Designing a nanobody against Pseudomonas HslO

The surface covered here belongs to HslO, an Hsp33 family molecular chaperone from Pseudomonas. It spans β-strands, neighbouring helices and loops, and mixes aromatic and aliphatic side chains with polar and charged ones.

The target sequence, possibly a single domain: MTDLPDTDYTQRFIFDDSDTRGELVALERSYAEVLAKHPYPEPVAQLLGELMAAASLLVGTLKFDGLLILQARSEGPIPLLMIECSSEREIRGLARYNADQIAADATLADLMPGGDLTLTVDPTIGQRYQGIVDLDGETLSECFTNYFVMSQQVGTRFKLFADGRRARGMLLQQLPADRLKDEEERAASWQHVTALASTLTADELLSLDNETVLHRLYH

The starting nanobody: EVQLVESGGGLVQAGGSLRLSCAASGFSISVQTMTWYRQAPGKEREWVAAITHKGKTTYADSVKGRFTISRDNSKNTVYLQMNSLKPEDTAVYYCNVFLLLLEGGPQDYWGQGTQVTVSS

The two are predicted to dock like this:
Amino acid sequence: MTDLPDTDYTQRFIFDDSDTRGELVALERSYAEVLAKHPYPEPVAQLLGELMAAASLLVGTLKFDGLLILQARSEGPIPLLMIECSSEREIRGLARYNADQIAADATLADLMPGGDLTLTVDPTIGQRYQGIVDLDGETLSECFTNYFVMSQQVGTRFKLFADGRRARGMLLQQLPADRLKDEEERAASWQHVTALASTLTADELLSLDNETVLHRLYH
Amino acid sequence: EVQLVESGGGLVQAGGSLRLSCAASGFSISVQTMTWYRQAPGKEREWVAAITHKGKTTYADSVKGRFTISRDNSKNTVYLQMNSLKPEDTAVYYCNVFLLLLEGGPQDYWGQGTQVTVSS
Repeated sequence: MTDLPDTDYTQRFIFDDSDTRGELVALERSYAEVLAKHPYPEPVAQLLGELMAAASLLVGTLKFDGLLILQARSEGPIPLLMIECSSEREIRGLARYNADQIAADATLADLMPGGDLTLTVDPTIGQRYQGIVDLDGETLSECFTNYFVMSQQVGTRFKLFADGRRARGMLLQQLPADRLKDEEERAASWQHVTALASTLTADELLSLDNETVLHRLYH
Repeated sequence: EVQLVESGGGLVQAGGSLRLSCAASGFSISVQTMTWYRQAPGKEREWVAAITHKGKTTYADSVKGRFTISRDNSKNTVYLQMNSLKPEDTAVYYCNVFLLLLEGGPQDYWGQGTQVTVSS
């Protein structure tokens, strides 16, 4: 008698010693469902998975009931990537792309030159939010990191990876200061955690379980 | 903490000019759309002008051609240059930003406002 594991997983965490909170997401079932609707080329499937991980991280961190929409547009080989994620983490996604223009080793800049991502929070009750994330980073991870660091001036780090079967995401955010800690200690702790996080490769994040990732960041 | 502080309001004769400033703190305006609103006595608050993070500007029809919104990212400040002022421009002017906070979700932030009075 065998129980099948749940292949979608989320975990929130707080590292009190480093004044850091965050979230991990692992998407397999949801990602497979999106990809089952259309045979996307690998670079398109990868970007869809990264956006799905970002959406899941955001709904887990934002406290609202409703819908989160990530909609990226460009004049390039991928005119549209769209992810809709409910506050209950029901995720839908699609892409429009020009298949003849998708190279296997294409970068984000190759695929979506000069692109923008519209981030919409559409709550059941309250005012709709829309923000624009420039797609001017080397990766979607950098684009989201830059947006939230700039928009809130709070230490923030996104790590997003996907390989066409697994999508993984991590969000780190610096907590407000404890009155007992000084700014130099807080900055050093943040630099330490982000330095450890920066050593995580795509292969490591995709292959390691959440407990192992958290143990590595805690040290 | 997010704060918006307007300044530059005052009394001016019709046909005159004023320049409003909105100093922001607690976030960077460089990635945000910044907006000016106004509210005349007995009326609802109305949208006046917006400027996106890339510098694209939009204006209400009633102020188009007379008002100019601008930004200085290095000073984290947005401006509203108001020329050819009319008595109907008399209002409290508010700076506004709508932010997505990772801890608090979507939040609408307003300054305290600055009074503009245009005498005939």

All structures and effects on binding described here are computed, not measured. Residues are numbered sequentially along each chain, not by an antibody scheme, and CDR1, CDR2 and CDR3 are the binder's variable loops. Each design makes substitutions in the incumbent, the best binder so far.

1. Val31→Phe, in CDR1, is predicted to weaken binding. A small branched side chain becomes a bulky ring, but neither this design nor the starting nanobody can be placed reliably on the target, so contacts cannot explain the loss.

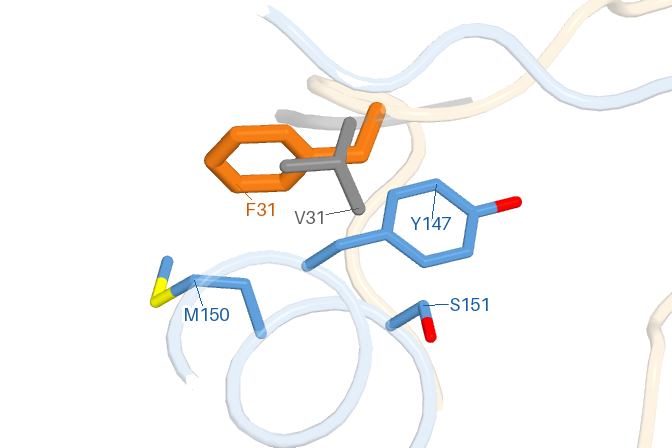
Val31→Phe near target Tyr147, Met150 and Ser151, with the old side chain gray, the new one orange and target residues blue. Throughout, dashed lines are the polar contacts of just the one model drawn; some don't hold up in repeat predictions, and the text doesn't count them.

2. Gly26→Gln leaves predicted binding about the same. CDR1 trades a flexible glycine for a polar side chain, and the binder's placement stays uncertain. The starting nanobody remains the incumbent.

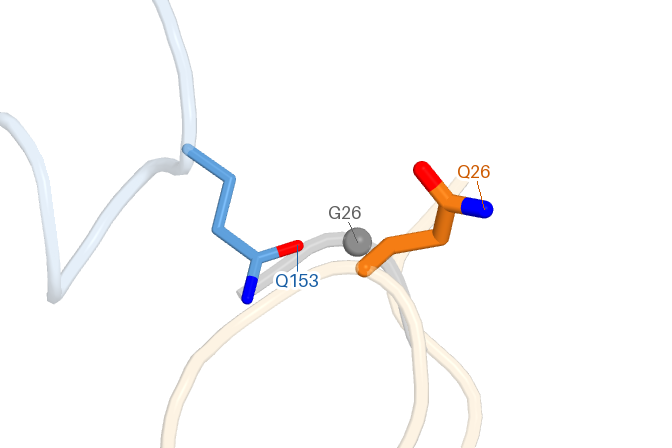
Gly26→Gln near target Gln153.

3. With Phe27→Ser/Ser30→Phe/Phe98→Leu, the design is expected to be a weaker binder. It moves an aromatic ring along CDR1 and removes another from CDR3. There are no dependable contacts to interpret, and no substitution can be blamed alone.

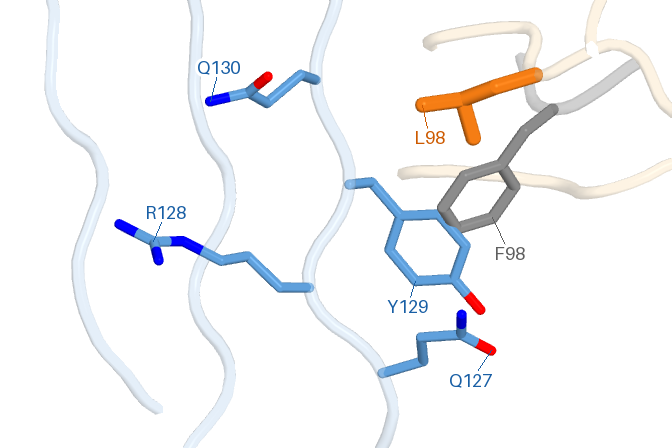
Phe98→Leu with target Gln127, Arg128, Tyr129 and Gln130.

4. Phe27→Leu/Ser28→Leu/Pro106→Phe is predicted to weaken binding. CDR1 gains adjacent leucines and CDR3 loses a backbone-restraining proline, but the complex remains too uncertain to show which matters.

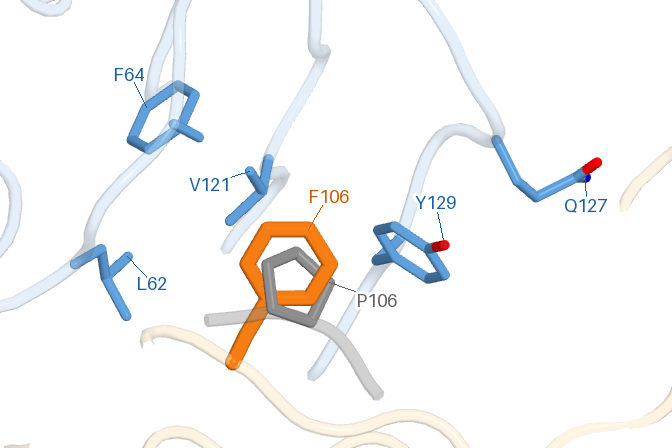
Pro106→Phe with target Leu62, Phe64, Val121 and Tyr129.

5. Leu101→Tyr/Leu102→Asn/Glu103→Tyr is expected to give a weaker binder. This stretch of CDR3 exchanges its leucines and negative charge for rings and an amide, again without a settled position on the target. The starting sequence stays.

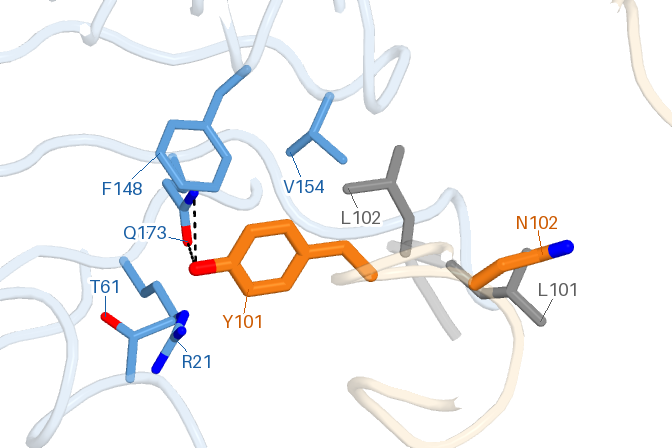
Leu101→Tyr/Leu102→Asn near target Arg21, Thr61, Phe148 and Gln173, with the old binder laid onto the new pose.

6. Ser28→His, in CDR1, is predicted to strengthen binding, and the design becomes the incumbent. The binder now has a credible pose. Its His28 rests against target Met150 and Gln153, with a hydrogen bond to Gln153 and a backbone-to-backbone one to Met150. Histidine offers both a flat ring and polar nitrogens, which plausibly suits this partly oily, partly polar helix end.

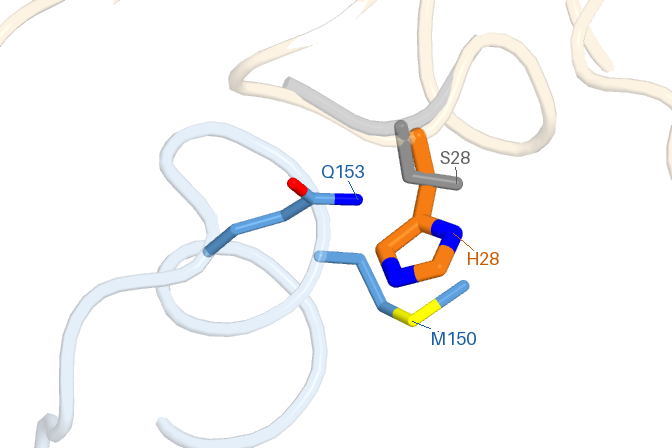
Ser28→His with target Met150 and Gln153.

7. Gly104→Tyr makes little difference to predicted binding and is not kept. This CDR3 glycine has no persistent partner, and tyrosine only grazes target Lys63, so the ring apparently finds little to bind.

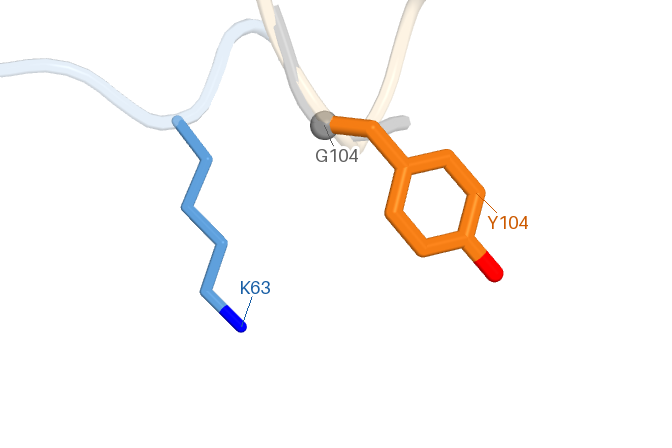
Gly104→Tyr near target Lys63.

8. The Leu102→Tyr design is expected to be a much weaker binder. In the incumbent, CDR3 Leu102 nestles against target Thr61, Phe148 and Gln173; with tyrosine, the pose is no longer reliable. The site probably fits a compact hydrophobic group better than a longer ring tipped with a hydroxyl.

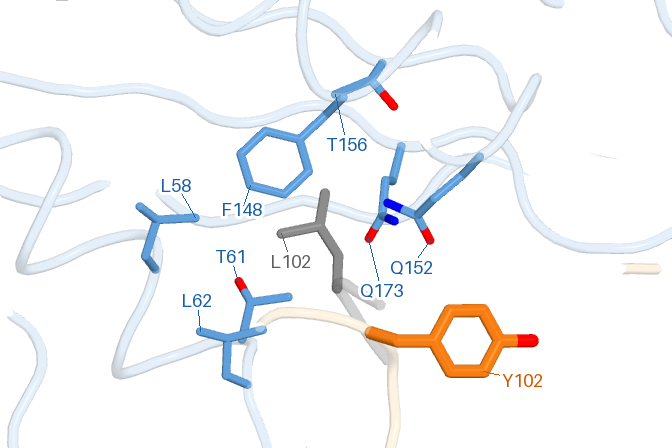
Leu102→Tyr among target Thr61, Leu62, Phe148 and Gln173, with the variant laid onto the earlier design's pose.

9. His28→Thr is predicted to weaken binding. The pose in which histidine meets target Met150 and Gln153 gives way to an uncertain one. Threonine, like the original serine, may be too short to provide the same packing and hydrogen bonding. His28 stays.

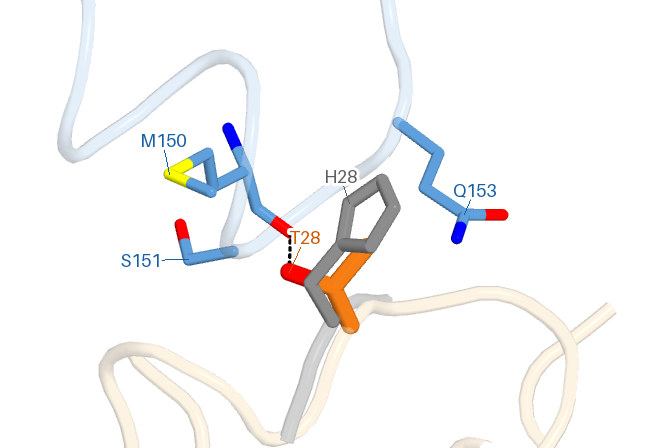
His28→Thr with target Met150, Ser151 and Gln153.

10. With Leu101→Lys, predicted binding is essentially unchanged, and the incumbent stands. Either side chain merely brushes target Leu62 and Gln152, which may be why this CDR3 position tolerates a charge.

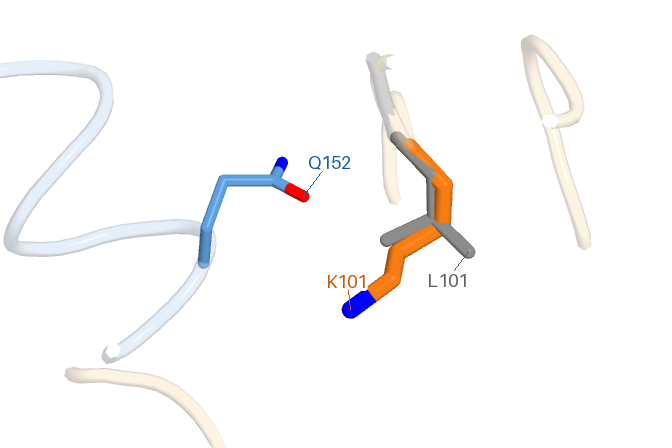
Leu101→Lys near target Gln152.

11. Phe27→Asn is predicted to strengthen binding greatly, and joins His28 in the incumbent. The CDR1 phenylalanine lies against target Ser151, whereas asparagine only skims Gln153, and the binder shifts. Binder Thr33 gains a hydrogen bond to the backbone of target Ile132, and binder Thr52 packs against and hydrogen-bonds to target Asp134. In exchange, His28 gives up its Met150 contacts and its hydrogen bond to Gln153. The benefit seems indirect: asparagine in place of the ring may let the binder settle onto the target's strand.

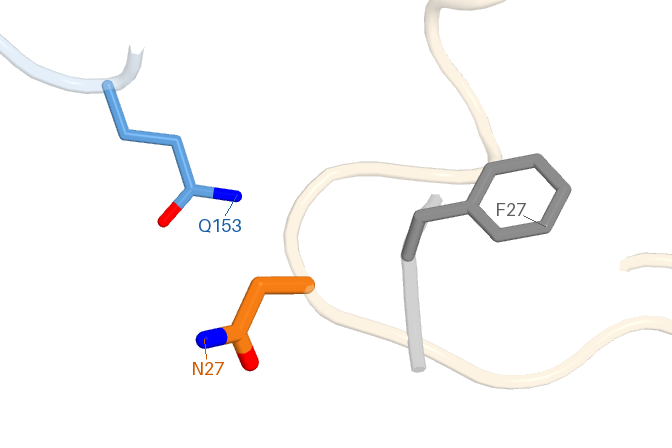
Phe27→Asn near target Gln153, with the old binder laid onto the new pose.

12. Phe98→Gln/Glu103→Asn/Pro106→Ile, all in CDR3, is expected to give a weaker binder. Phe98 lies across target Tyr129, Gln130 and Gly131; glutamine retains Tyr129 and hydrogen-bonds to the Arg128 backbone. Asn103 loses glutamate's salt bridge to target Arg21, while Ile106 adds target Pro123 to proline's contacts with Val121 and Tyr129. Binder Leu100 and Leu102 gain packing, but the hydrogen bonds from Thr33 and Thr52 disappear, perhaps outweighing those gains.

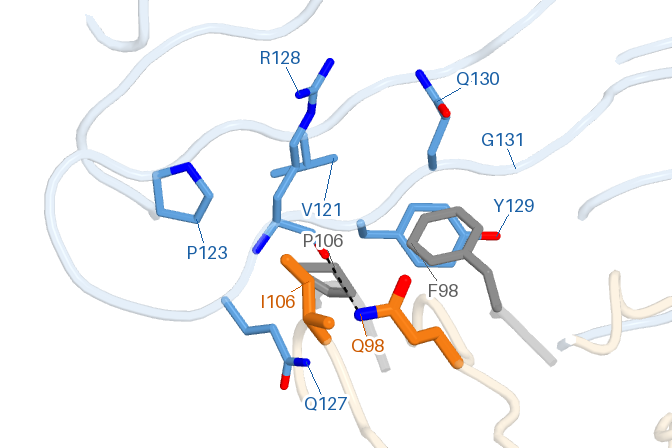
Phe98→Gln/Pro106→Ile with target Val121, Pro123, Arg128 and Tyr129.

13. Phe98→Gln alone is predicted to weaken binding sharply. Of the ring's target partners, glutamine keeps only Tyr129. Binder Leu100 picks up target Leu119 and Tyr129, yet the hydrogen bonds to target Ile132 and Asp134 vanish again. This suggests that the broad phenyl ring holds the binder in register along the strand, and that the other substitutions in design 12 partly cushion its removal. Phe98 stays.

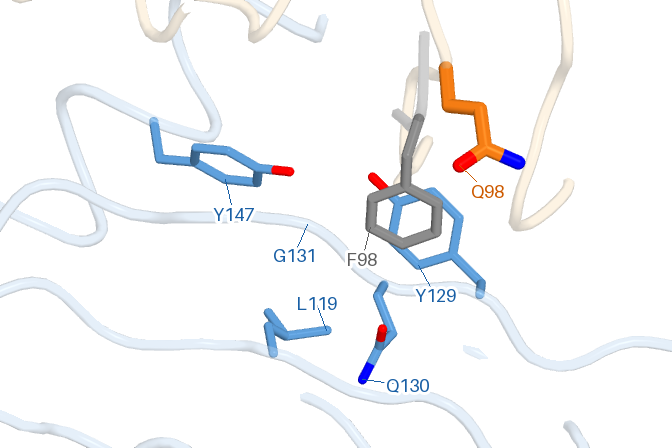
Phe98→Gln with target Leu119, Tyr129, Gln130 and Gly131.

14. Gly104→Glu has no appreciable effect on predicted binding and is not carried forward. Neither residue makes lasting contact with the target, consistent with the tolerance of tyrosine here. Hydrogen bonds appear from binder His28 to target Gln153 and from the binder's His53 backbone to target Asp134, without evident benefit.

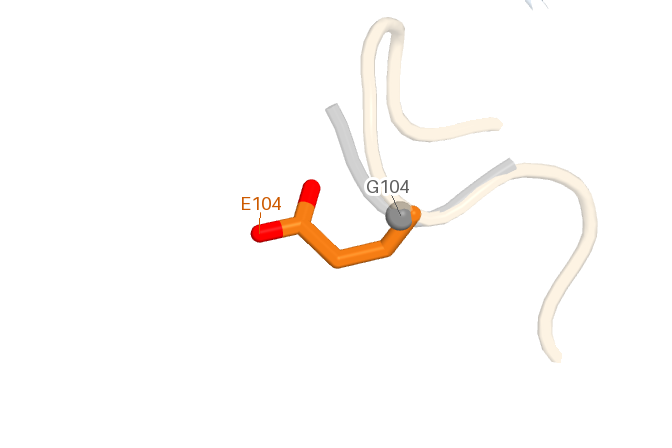
Gly104→Glu, with no target residue close enough to draw.

15. With Val31→Met/Leu101→Gln/Glu103→Asn, the design is expected to be a stronger binder and becomes the incumbent. Met31, like valine, packs against target Met150. Gln101 trades leucine's contact with target Gln152 for a hydrogen bond to the Ser151 backbone. Asn103 hydrogen-bonds to target Arg21 in place of the salt bridge. Amides may suit this polar edge, and flexible methionine may fit its partner more closely, but no substitution can be credited separately.

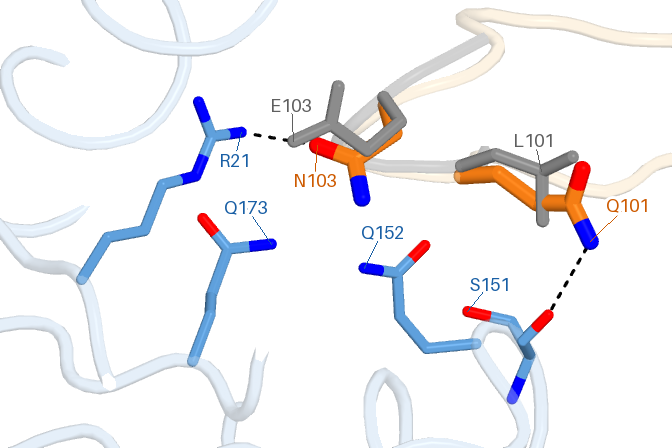
Leu101→Gln/Glu103→Asn with target Arg21, Ser151, Gln152 and Gln173.

16. Asn27→Phe is predicted to weaken binding greatly and is discarded. Asparagine has no stable contact in the incumbent, and the restored ring only grazes target Met150 and Ser151, yet the binder moves. Its His28, Met31 and His53 gain packing against target Met150, Tyr147 and Ile132, respectively, while Thr33 loses its hold on Ile132 and Thr52 its hydrogen bond to Asp134. Mirroring design 11, this supports the inference that position 27 acts through the overall pose.

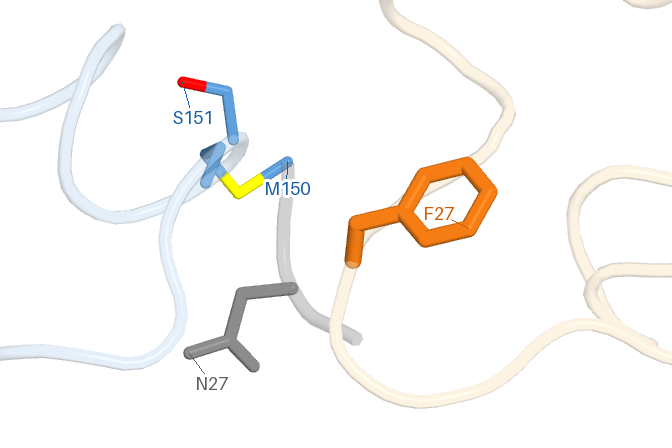
Asn27→Phe near target Met150 and Ser151, with the old binder laid onto the new pose.

The best overall is design 15, carrying Phe27→Asn/Ser28→His/Val31→Met/Leu101→Gln/Glu103→Asn. It is expected to be a much stronger binder than the starting nanobody, though its interface is predicted with only moderate confidence.

Its sequence: EVQLVESGGGLVQAGGSLRLSCAASGNHISMQTMTWYRQAPGKEREWVAAITHKGKTTYADSVKGRFTISRDNSKNTVYLQMNSLKPEDTAVYYCNVFLLQLNGGPQDYWGQGTQVTVSS

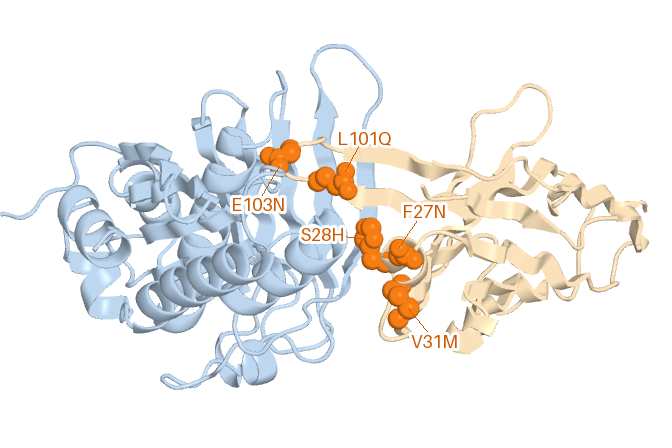
The final complex, with the target pale blue, the binder pale orange and side chains that differ from the start as orange spheres.

For this target, the predictions favor a hydrophobic CDR3 core. Binder Phe98 covers target Leu119 and Tyr129 through Gly131, while binder Leu102 fits among target Thr61, Phe148, Gln152, Leu171 and Gln173. Binder Leu100, against target Leu62, Tyr147 and Phe148, and binder Pro106, against target Val121 and Tyr129, extend that core, though neither is tested alone.

Around it, they favor polar partners. Hydrogen bonds from binder Thr33 and Thr52 to target Ile132 and Asp134 accompany the best designs, and binder Lys54 and Lys56 pair with target Asp136 and Asp116; these roles rest on contacts, not direct substitution. Binder His28 sits against target Gln153, and Met31, Gln101 and Asn103 are favored as a group, meeting target Met150, Ser151 and Arg21.

The predictions argue against tyrosine at binder position 102, glutamine at 98, and serine or threonine at 28, and find nothing to gain from tyrosine or glutamate at 104. At 27 they strongly prefer small, polar asparagine to phenylalanine, even though asparagine scarcely meets the target.